# Side-chain changes in a minibinder against a bacterial DUF1905 protein

The binder covered a surface of the target, a bacterial DUF1905 domain-containing protein, made up mainly of β-strands and their adjoining loops. Aromatic rings and prolines gave this surface a largely nonpolar character, interspersed with serine, threonine and basic side chains.

Target sequence: MEWTWVGEIVEWRGPSPHHFVMTPDFVSLALREISPALTYGWGAIPVEVVLGATTFTTSLFPRGHDYAVPLKLAVRSAEGVSLGDRVHIAIRVRT

Starting design, a minibinder of 79 residues: SVEIEVSLPAYEEPEGLFKLYPVRIVKDGKVYKYGIPFFPEGDGLLPDEITDEQVIELVKEYIAENVDEVILLAILTAQ

Structure prediction before any mutation:
């Protein structure tokens, strides 16, 4: 189970600032269909992510109708990407 | 009146990037539940060390100031 799209890096300053890319509708729908079988604590979904030349592991977390793909500072620095950039991103659900 | 409860994390991302803290909000007799993410790194803008108890207090303060935003997120996230 894997998907690729072009997404924009956005920020939520919430209780803690963080950067993420939201899943597009077709990914969000697919993830919601499988999430009861794959989620850990409040809907988190473990994934492997490919962003540019960097592959890393993290978890998606639900946000509204979609999921957020968090992008830690080290990954953003390695890829030279920032808030507002449009990036090619791929995720693969980990079991 | 509005009641806000934030609990110890229900999920911790294995590399420590974030935790999901269970939130329960009661407003106008309705109960809203949400797993709010907290990133201790804060993109470099937060103190180096922060305990779950300190995070719970920050999350409570954020929700008290942004209750309608968090309720909307809870509604939209519950499918």

In the starting design, binder residues I36 to F39, running from the third strand into a loop, lay across target W12, P15, S16, H18, F61 and P70. Both binder helices also reached the target, and the loop carrying binder Y11 to F18 met the target strand around S59. Each candidate made a single change to the best design so far, called the working design. All structures and effects on binding described here were computed by a predictive model, and none was measured.

1. The first candidate carried E13D, shortening a binder loop glutamate that rested against target T58. The change was predicted to be harmless but brought no advantage, so the starting design remained the working design. The aspartate hydrogen-bonded to both the backbone and the side chain of target S59, which may have roughly offset the packing it gave up.

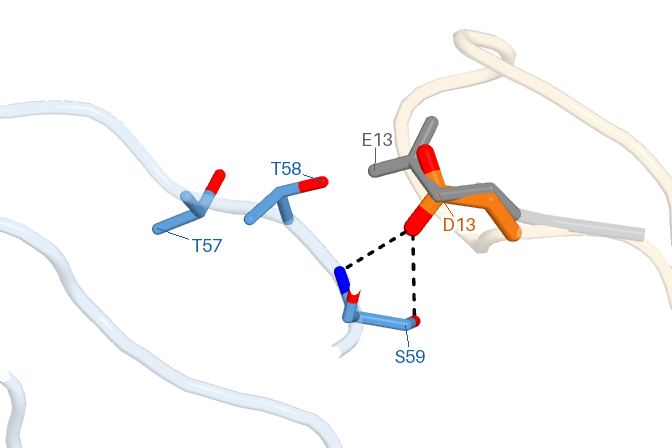
E13D beside target T57, T58 and S59, with the old side chain in gray, the new one in orange and target residues in blue. Dashes in these pictures mark polar contacts in a single prediction; the text follows the consensus of the predictions, so the two can differ.

2. Q79L replaced the binder's C-terminal glutamine, which had no consistent contact with the target. The modelled interface was about as good as before, and the change was not kept. The leucine lay against target H65, but a contact at a presumably mobile chain end may have been worth little.

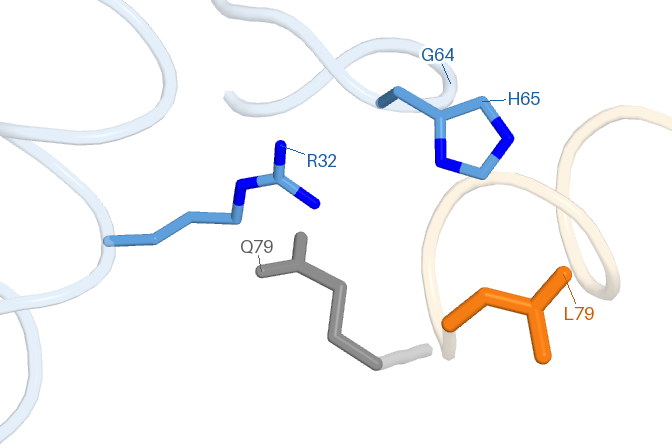
Q79L with target R32, G64 and H65.

3. F18Q put a polar amide in place of a binder loop phenylalanine that nestled against target S59, F61 and P70. The change was predicted to impair binding and was discarded. The glutamine formed a hydrogen bond to the backbone of target S59 but no longer covered F61 or P70. That nonpolar patch was probably better served by an aromatic ring.

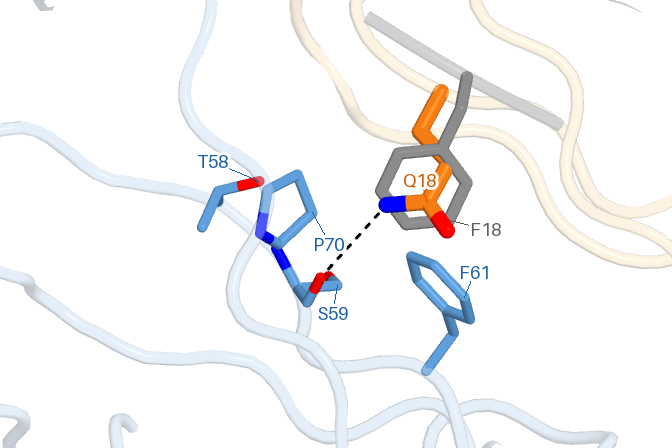
F18Q with target T58, S59, F61 and P70.

4. T77A trimmed a threonine in the binder's second helix that touched target P62 and hydrogen-bonded to the backbone of target G64. The predicted effect was negative, and the threonine stayed. Alanine only grazed G64. Lacking both the hydroxyl and the branched shape, it lost the bond and the packing together, so either could have accounted for the result.

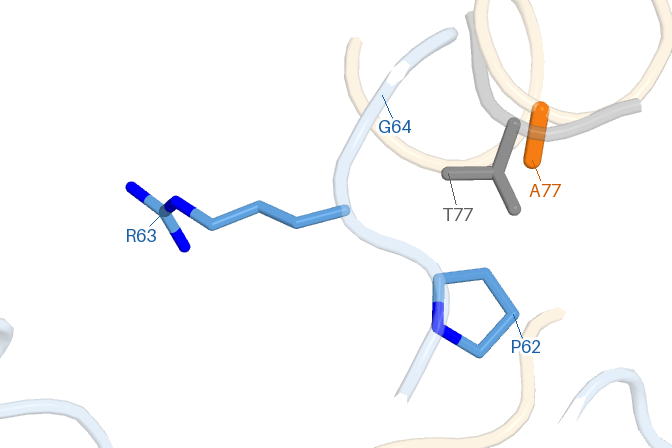
T77A with target P62, R63 and G64.

5. Y34G removed a side chain from the binder's third strand that made only glancing contact with target W42, P62 and R63. The modelled interface deteriorated, and the change was dropped. Glycine kept a marginal contact with W42, while binder T77 lost its bond to target G64. The cost may have been indirect, since glycine makes a strand more flexible and the ring could have supported neighbouring parts of the binder.

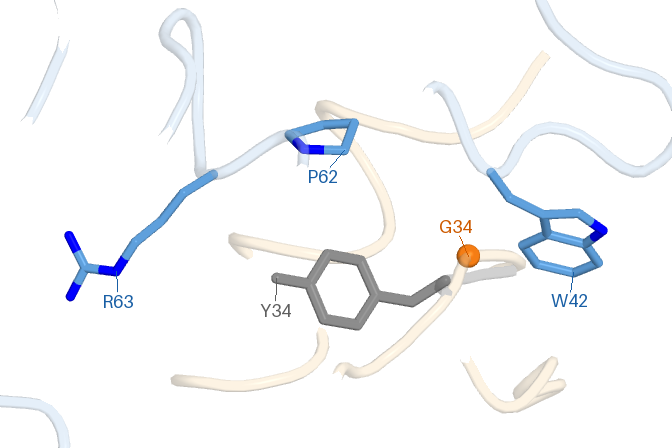
Y34G with target W42, P62 and R63.

6. L73M exchanged a leucine in the binder's second helix, seated against target W12 and R63, for methionine. The predicted effect was neutral, leaving the working design as it was. Methionine retained the R63 contact but not the one with W12, and binder E69 lost its hydrogen bond to that tryptophan. A flexible nonpolar chain appeared to be tolerated despite these losses.

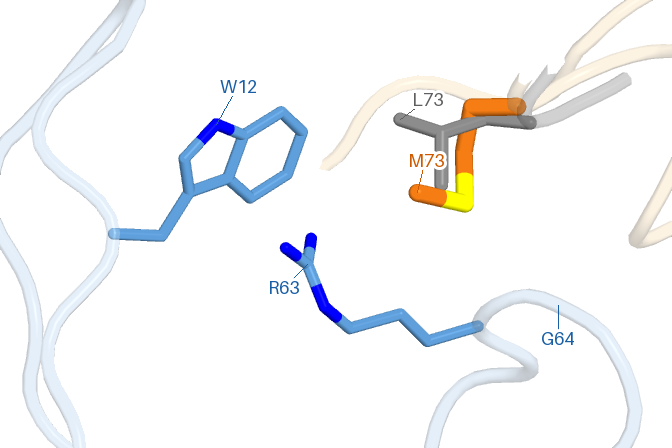
Binder L73M with target W12, R63 and G64.

7. L17D introduced a negative charge in a binder loop, where leucine had leaned on target P70 and K72. The change was predicted to improve binding, and this candidate became the working design. The aspartate formed a salt bridge with K72 and a hydrogen bond to target T58. Nearby, binder E13 took over from Y11 in bonding to target S59, and binder P14 reached target Y40. Charge pairing with the lysine was the likeliest benefit, though the rearranged loop contacts may have contributed.

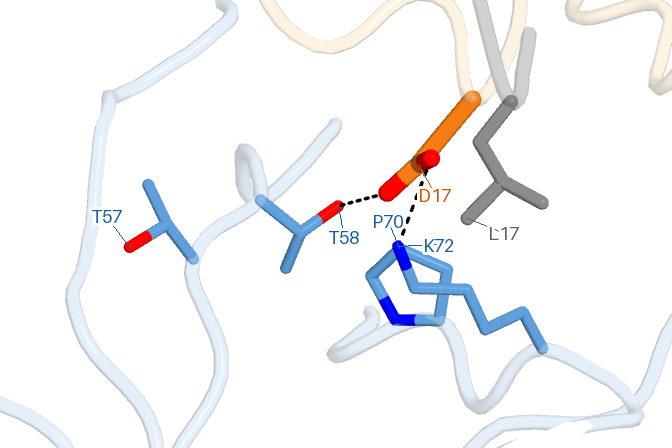
L17D with target T57, T58, P70 and K72.

8. E13D was tried with D17 in place, where the binder glutamate touched target T58 and S59 and bonded to the serine's backbone and side chain. Predicted binding was essentially unchanged, and the glutamate was retained. Aspartate preserved those hydrogen bonds, suggesting that the carboxylate mattered more than the length of the chain bearing it.

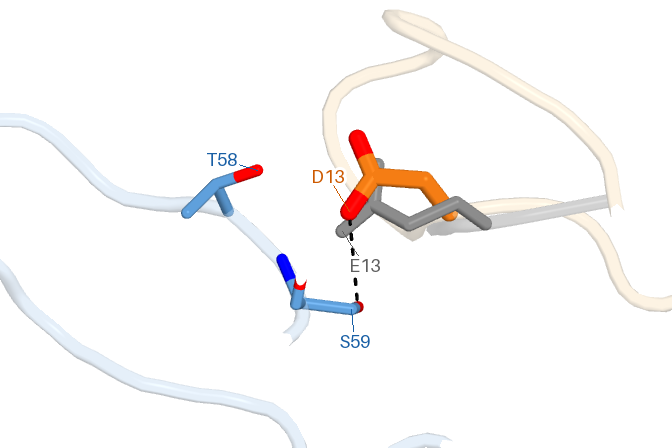
E13D with target T58 and S59.

9. E15R reversed the charge of a binder loop residue that lay against target T57. The change was predicted to be harmful and was not adopted. Arginine still touched T57 and also hydrogen-bonded to it, but it brought a positive charge close to target R94. Repulsion between the arginines probably outweighed the added bond.

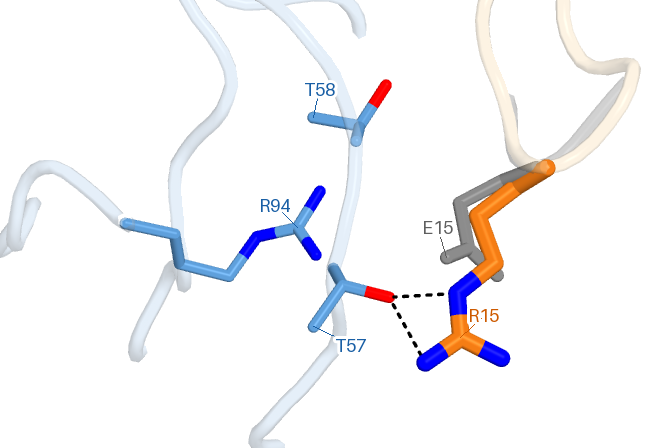
E15R with target T57, T58 and R94.

10. D43L replaced a binder loop aspartate that formed a salt bridge with target R76 and a hydrogen bond to target H19, while sitting near the like charge of target E11. The modelled interface improved, and the change joined L17D in the working design. Leucine only brushed target P15 and P17. Elsewhere, binder E69 gained packing against target W12, and binder D17 lost its bond to target T58. The new contacts did not clearly explain the gain, which may have come from removing a charge that was close to E11 and costly to shield from water.

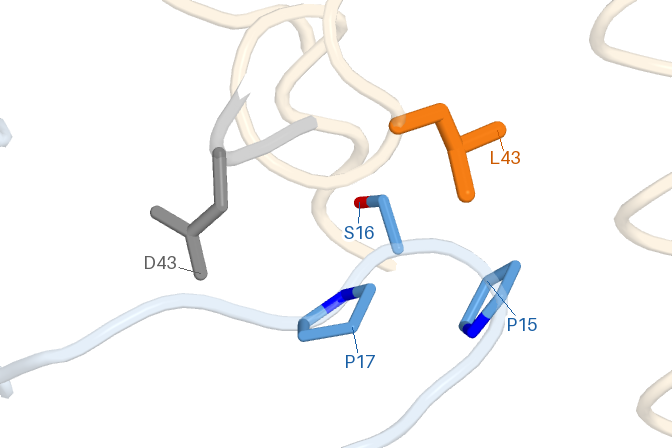
D43L with target P15, S16 and P17, the old binder being superimposed on the new pose.

11. G35A added a methyl group to the binder's third strand, where glycine had scarcely reached target W42. The change was predicted to be helpful and was carried forward with L17D and D43L. Alanine sat against the W42 ring, and binder Y11 gained contact with target W42 and S59. The methyl probably filled a small gap beside the tryptophan and may also have stiffened the strand.

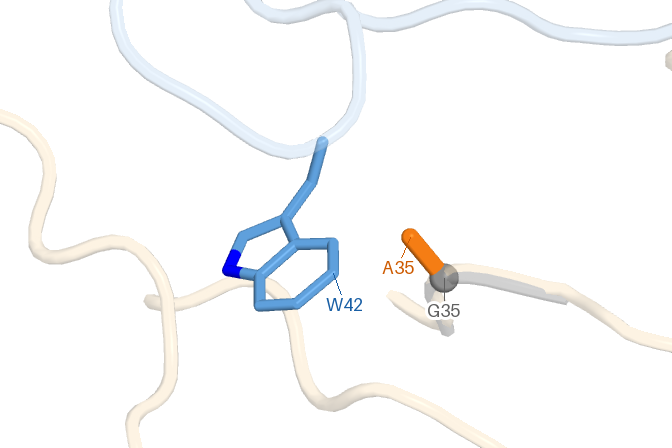
G35A with target W42.

12. E41W placed a bulky ring in a binder loop, where glutamate had touched target L73 and hydrogen-bonded to its backbone. The predicted effect was strongly negative, and the change was rejected. Tryptophan lay instead against target H18, L71 and K72, and binder E13 lost its bonds to target S59. Besides giving up the backbone bond, the large ring may have shifted the binder enough to disturb other parts of the interface.

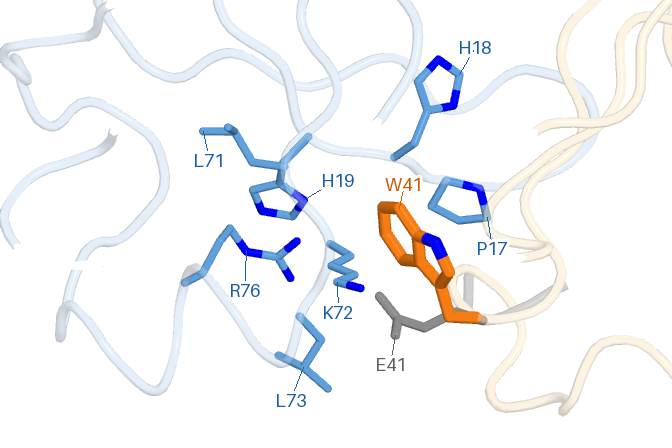
E41W with nearby target residues, including H18, L71, K72 and L73.

13. E13Q removed the charge, while keeping the length, of the binder glutamate that touched target T58 and bonded to the backbone and side chain of target S59. The change was predicted to impair binding and was set aside. Glutamine held the serine's side chain but not its backbone, and binder Y11 also lost its hold on S59. Given the tolerance for aspartate, this suggested a preference for a carboxylate, whose oxygens can both accept hydrogen bonds.

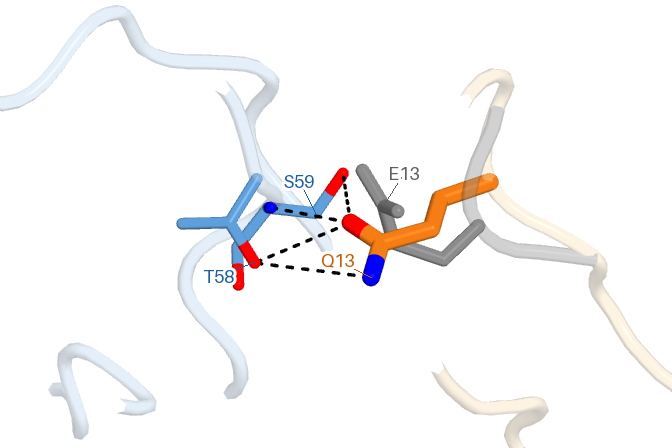
E13Q with target T58 and S59.

14. E41I substituted a branched nonpolar side chain for the binder glutamate bonded to the backbone of target L73. The modelled interface deteriorated, so the glutamate remained. Isoleucine found no stable partner on the target, and no other contacts changed. This pointed to the lost interaction with target L73 as the likely cause.

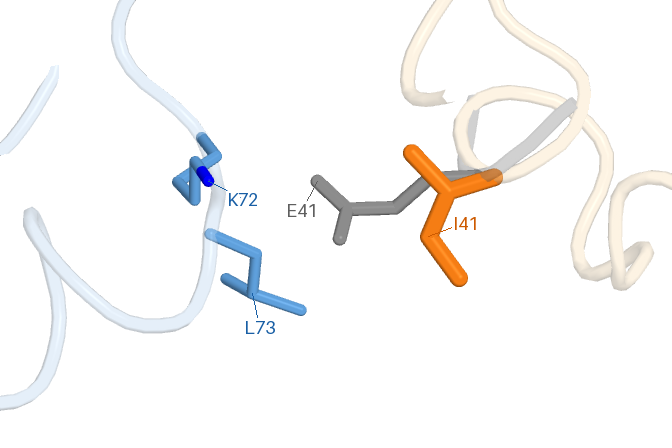
E41I with target K72 and L73.

15. Y62I replaced a tyrosine in the binder's first helix that spanned target W12, G14 and P15. The change was predicted to be very harmful and was discarded. Isoleucine kept G14 and P15 but did not reach W12, and binder E69 also lost its packing against that tryptophan. The long, flat tyrosine side chain was probably needed to cover W12 and the adjoining loop together.

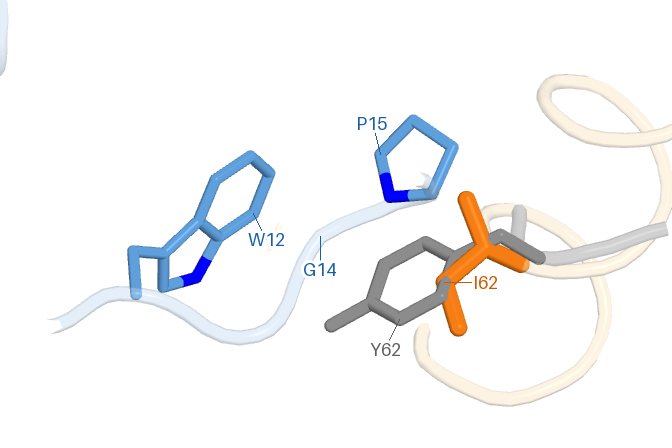
Y62I with target W12, G14 and P15.

16. E13D was tested in the working design that now included L43 and A35, with the binder glutamate still touching target T58 and bonded to target S59. The change was predicted to be harmless, with no gain, and was not kept. Aspartate again bonded to the serine's backbone and side chain, consistent with either acid serving at this position.

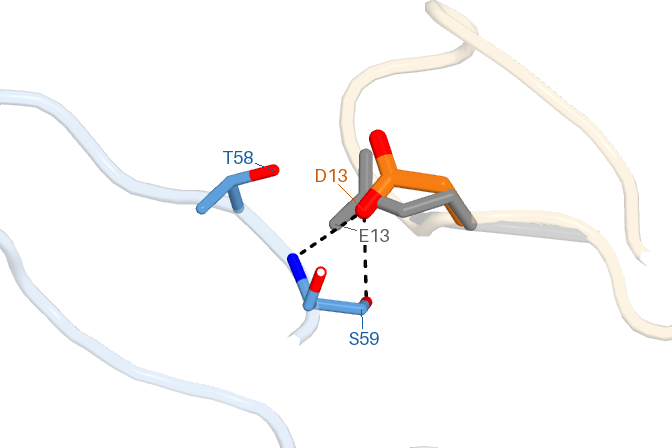
E13D with target T58 and S59.

17. L73F enlarged the leucine in the binder's second helix that contacted target W12 and R63. The predicted effect was negative, and the leucine stayed. Phenylalanine touched only R63, and binder E69 no longer packed against W12. Methionine had also lost the direct W12 contact without penalty, so the difference more likely lay in the rigid ring's bulk or its effect on E69 packing.

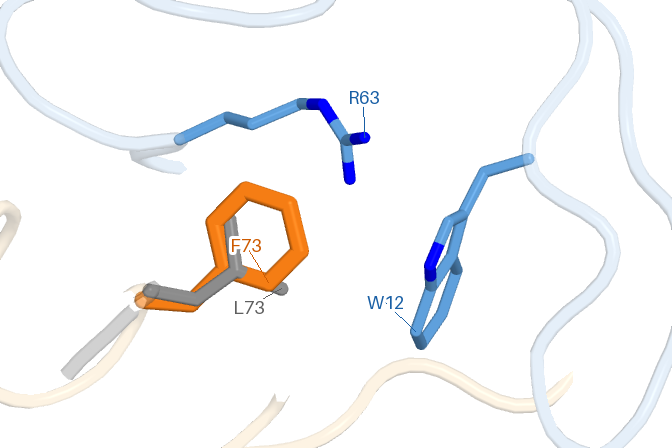
Binder L73F with target W12 and R63.

18. E41V put a small nonpolar residue in place of the binder glutamate that lay against target L73 and bonded to its backbone. The change was predicted to impair binding and was not adopted. Valine made no lasting target contact, binder E13 lost its bonds to target S59, and binder Y11 left target W42. As with tryptophan and isoleucine, the side chain could not accept a backbone hydrogen bond, which was the probable shared defect.

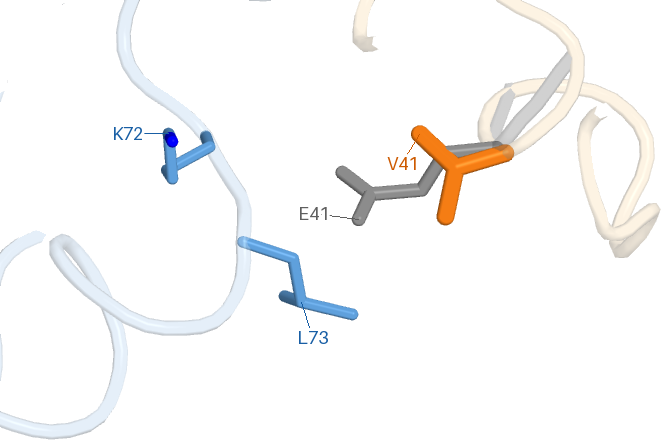
E41V with target K72 and L73.

The best design overall was candidate 11, which combined L17D, D43L and G35A. It was predicted to bind far better than the starting design, and its interface was modelled with confidence.

Final sequence: SVEIEVSLPAYEEPEGDFKLYPVRIVKDGKVYKYAIPFFPEGLGLLPDEITDEQVIELVKEYIAENVDEVILLAILTAQ

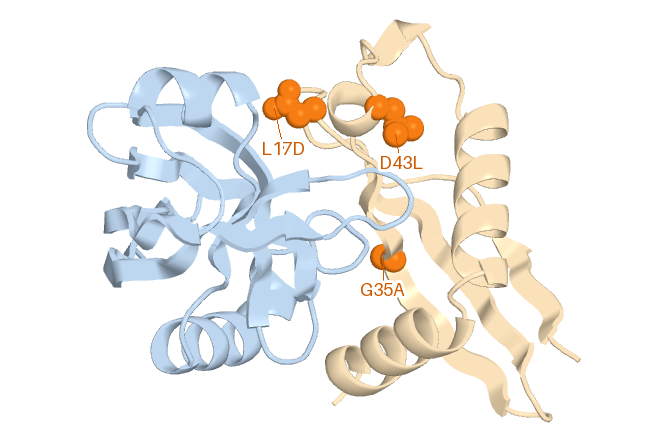
The final complex, with the target in pale blue, the binder in pale orange and the side chains that differ from the start as orange spheres.

The predictions favored a binder that covered the target's aromatic and proline residues with well-fitting nonpolar side chains. Aromatic rings were preferred at binder position 62, against target W12, G14 and P15, and at position 18, against target F61 and P70. Binder I36 to F39 lay over the same patches, although their contribution was not tested. Alanine was better than glycine at binder position 35, beside target W42, and either leucine or methionine suited binder position 73.

Around this core, the predictions favored polar groups with specific partners: aspartate at binder position 17 for target K72, either acid at 13 for target S59, glutamate at 41 for the backbone of target L73, and threonine at 77 for target P62 and G64. Binder position 43 was an exception, where leucine was preferred to a salt-bridged aspartate lying near target E11. They disfavored a positive charge at binder position 15 near target R94, a neutral amide at 13 or 18, nonpolar residues at 41, glycine at 34, phenylalanine at 73 and alanine at 77. The largest predicted penalties came from introducing tryptophan at binder position 41 and from exchanging the tyrosine at 62 for isoleucine.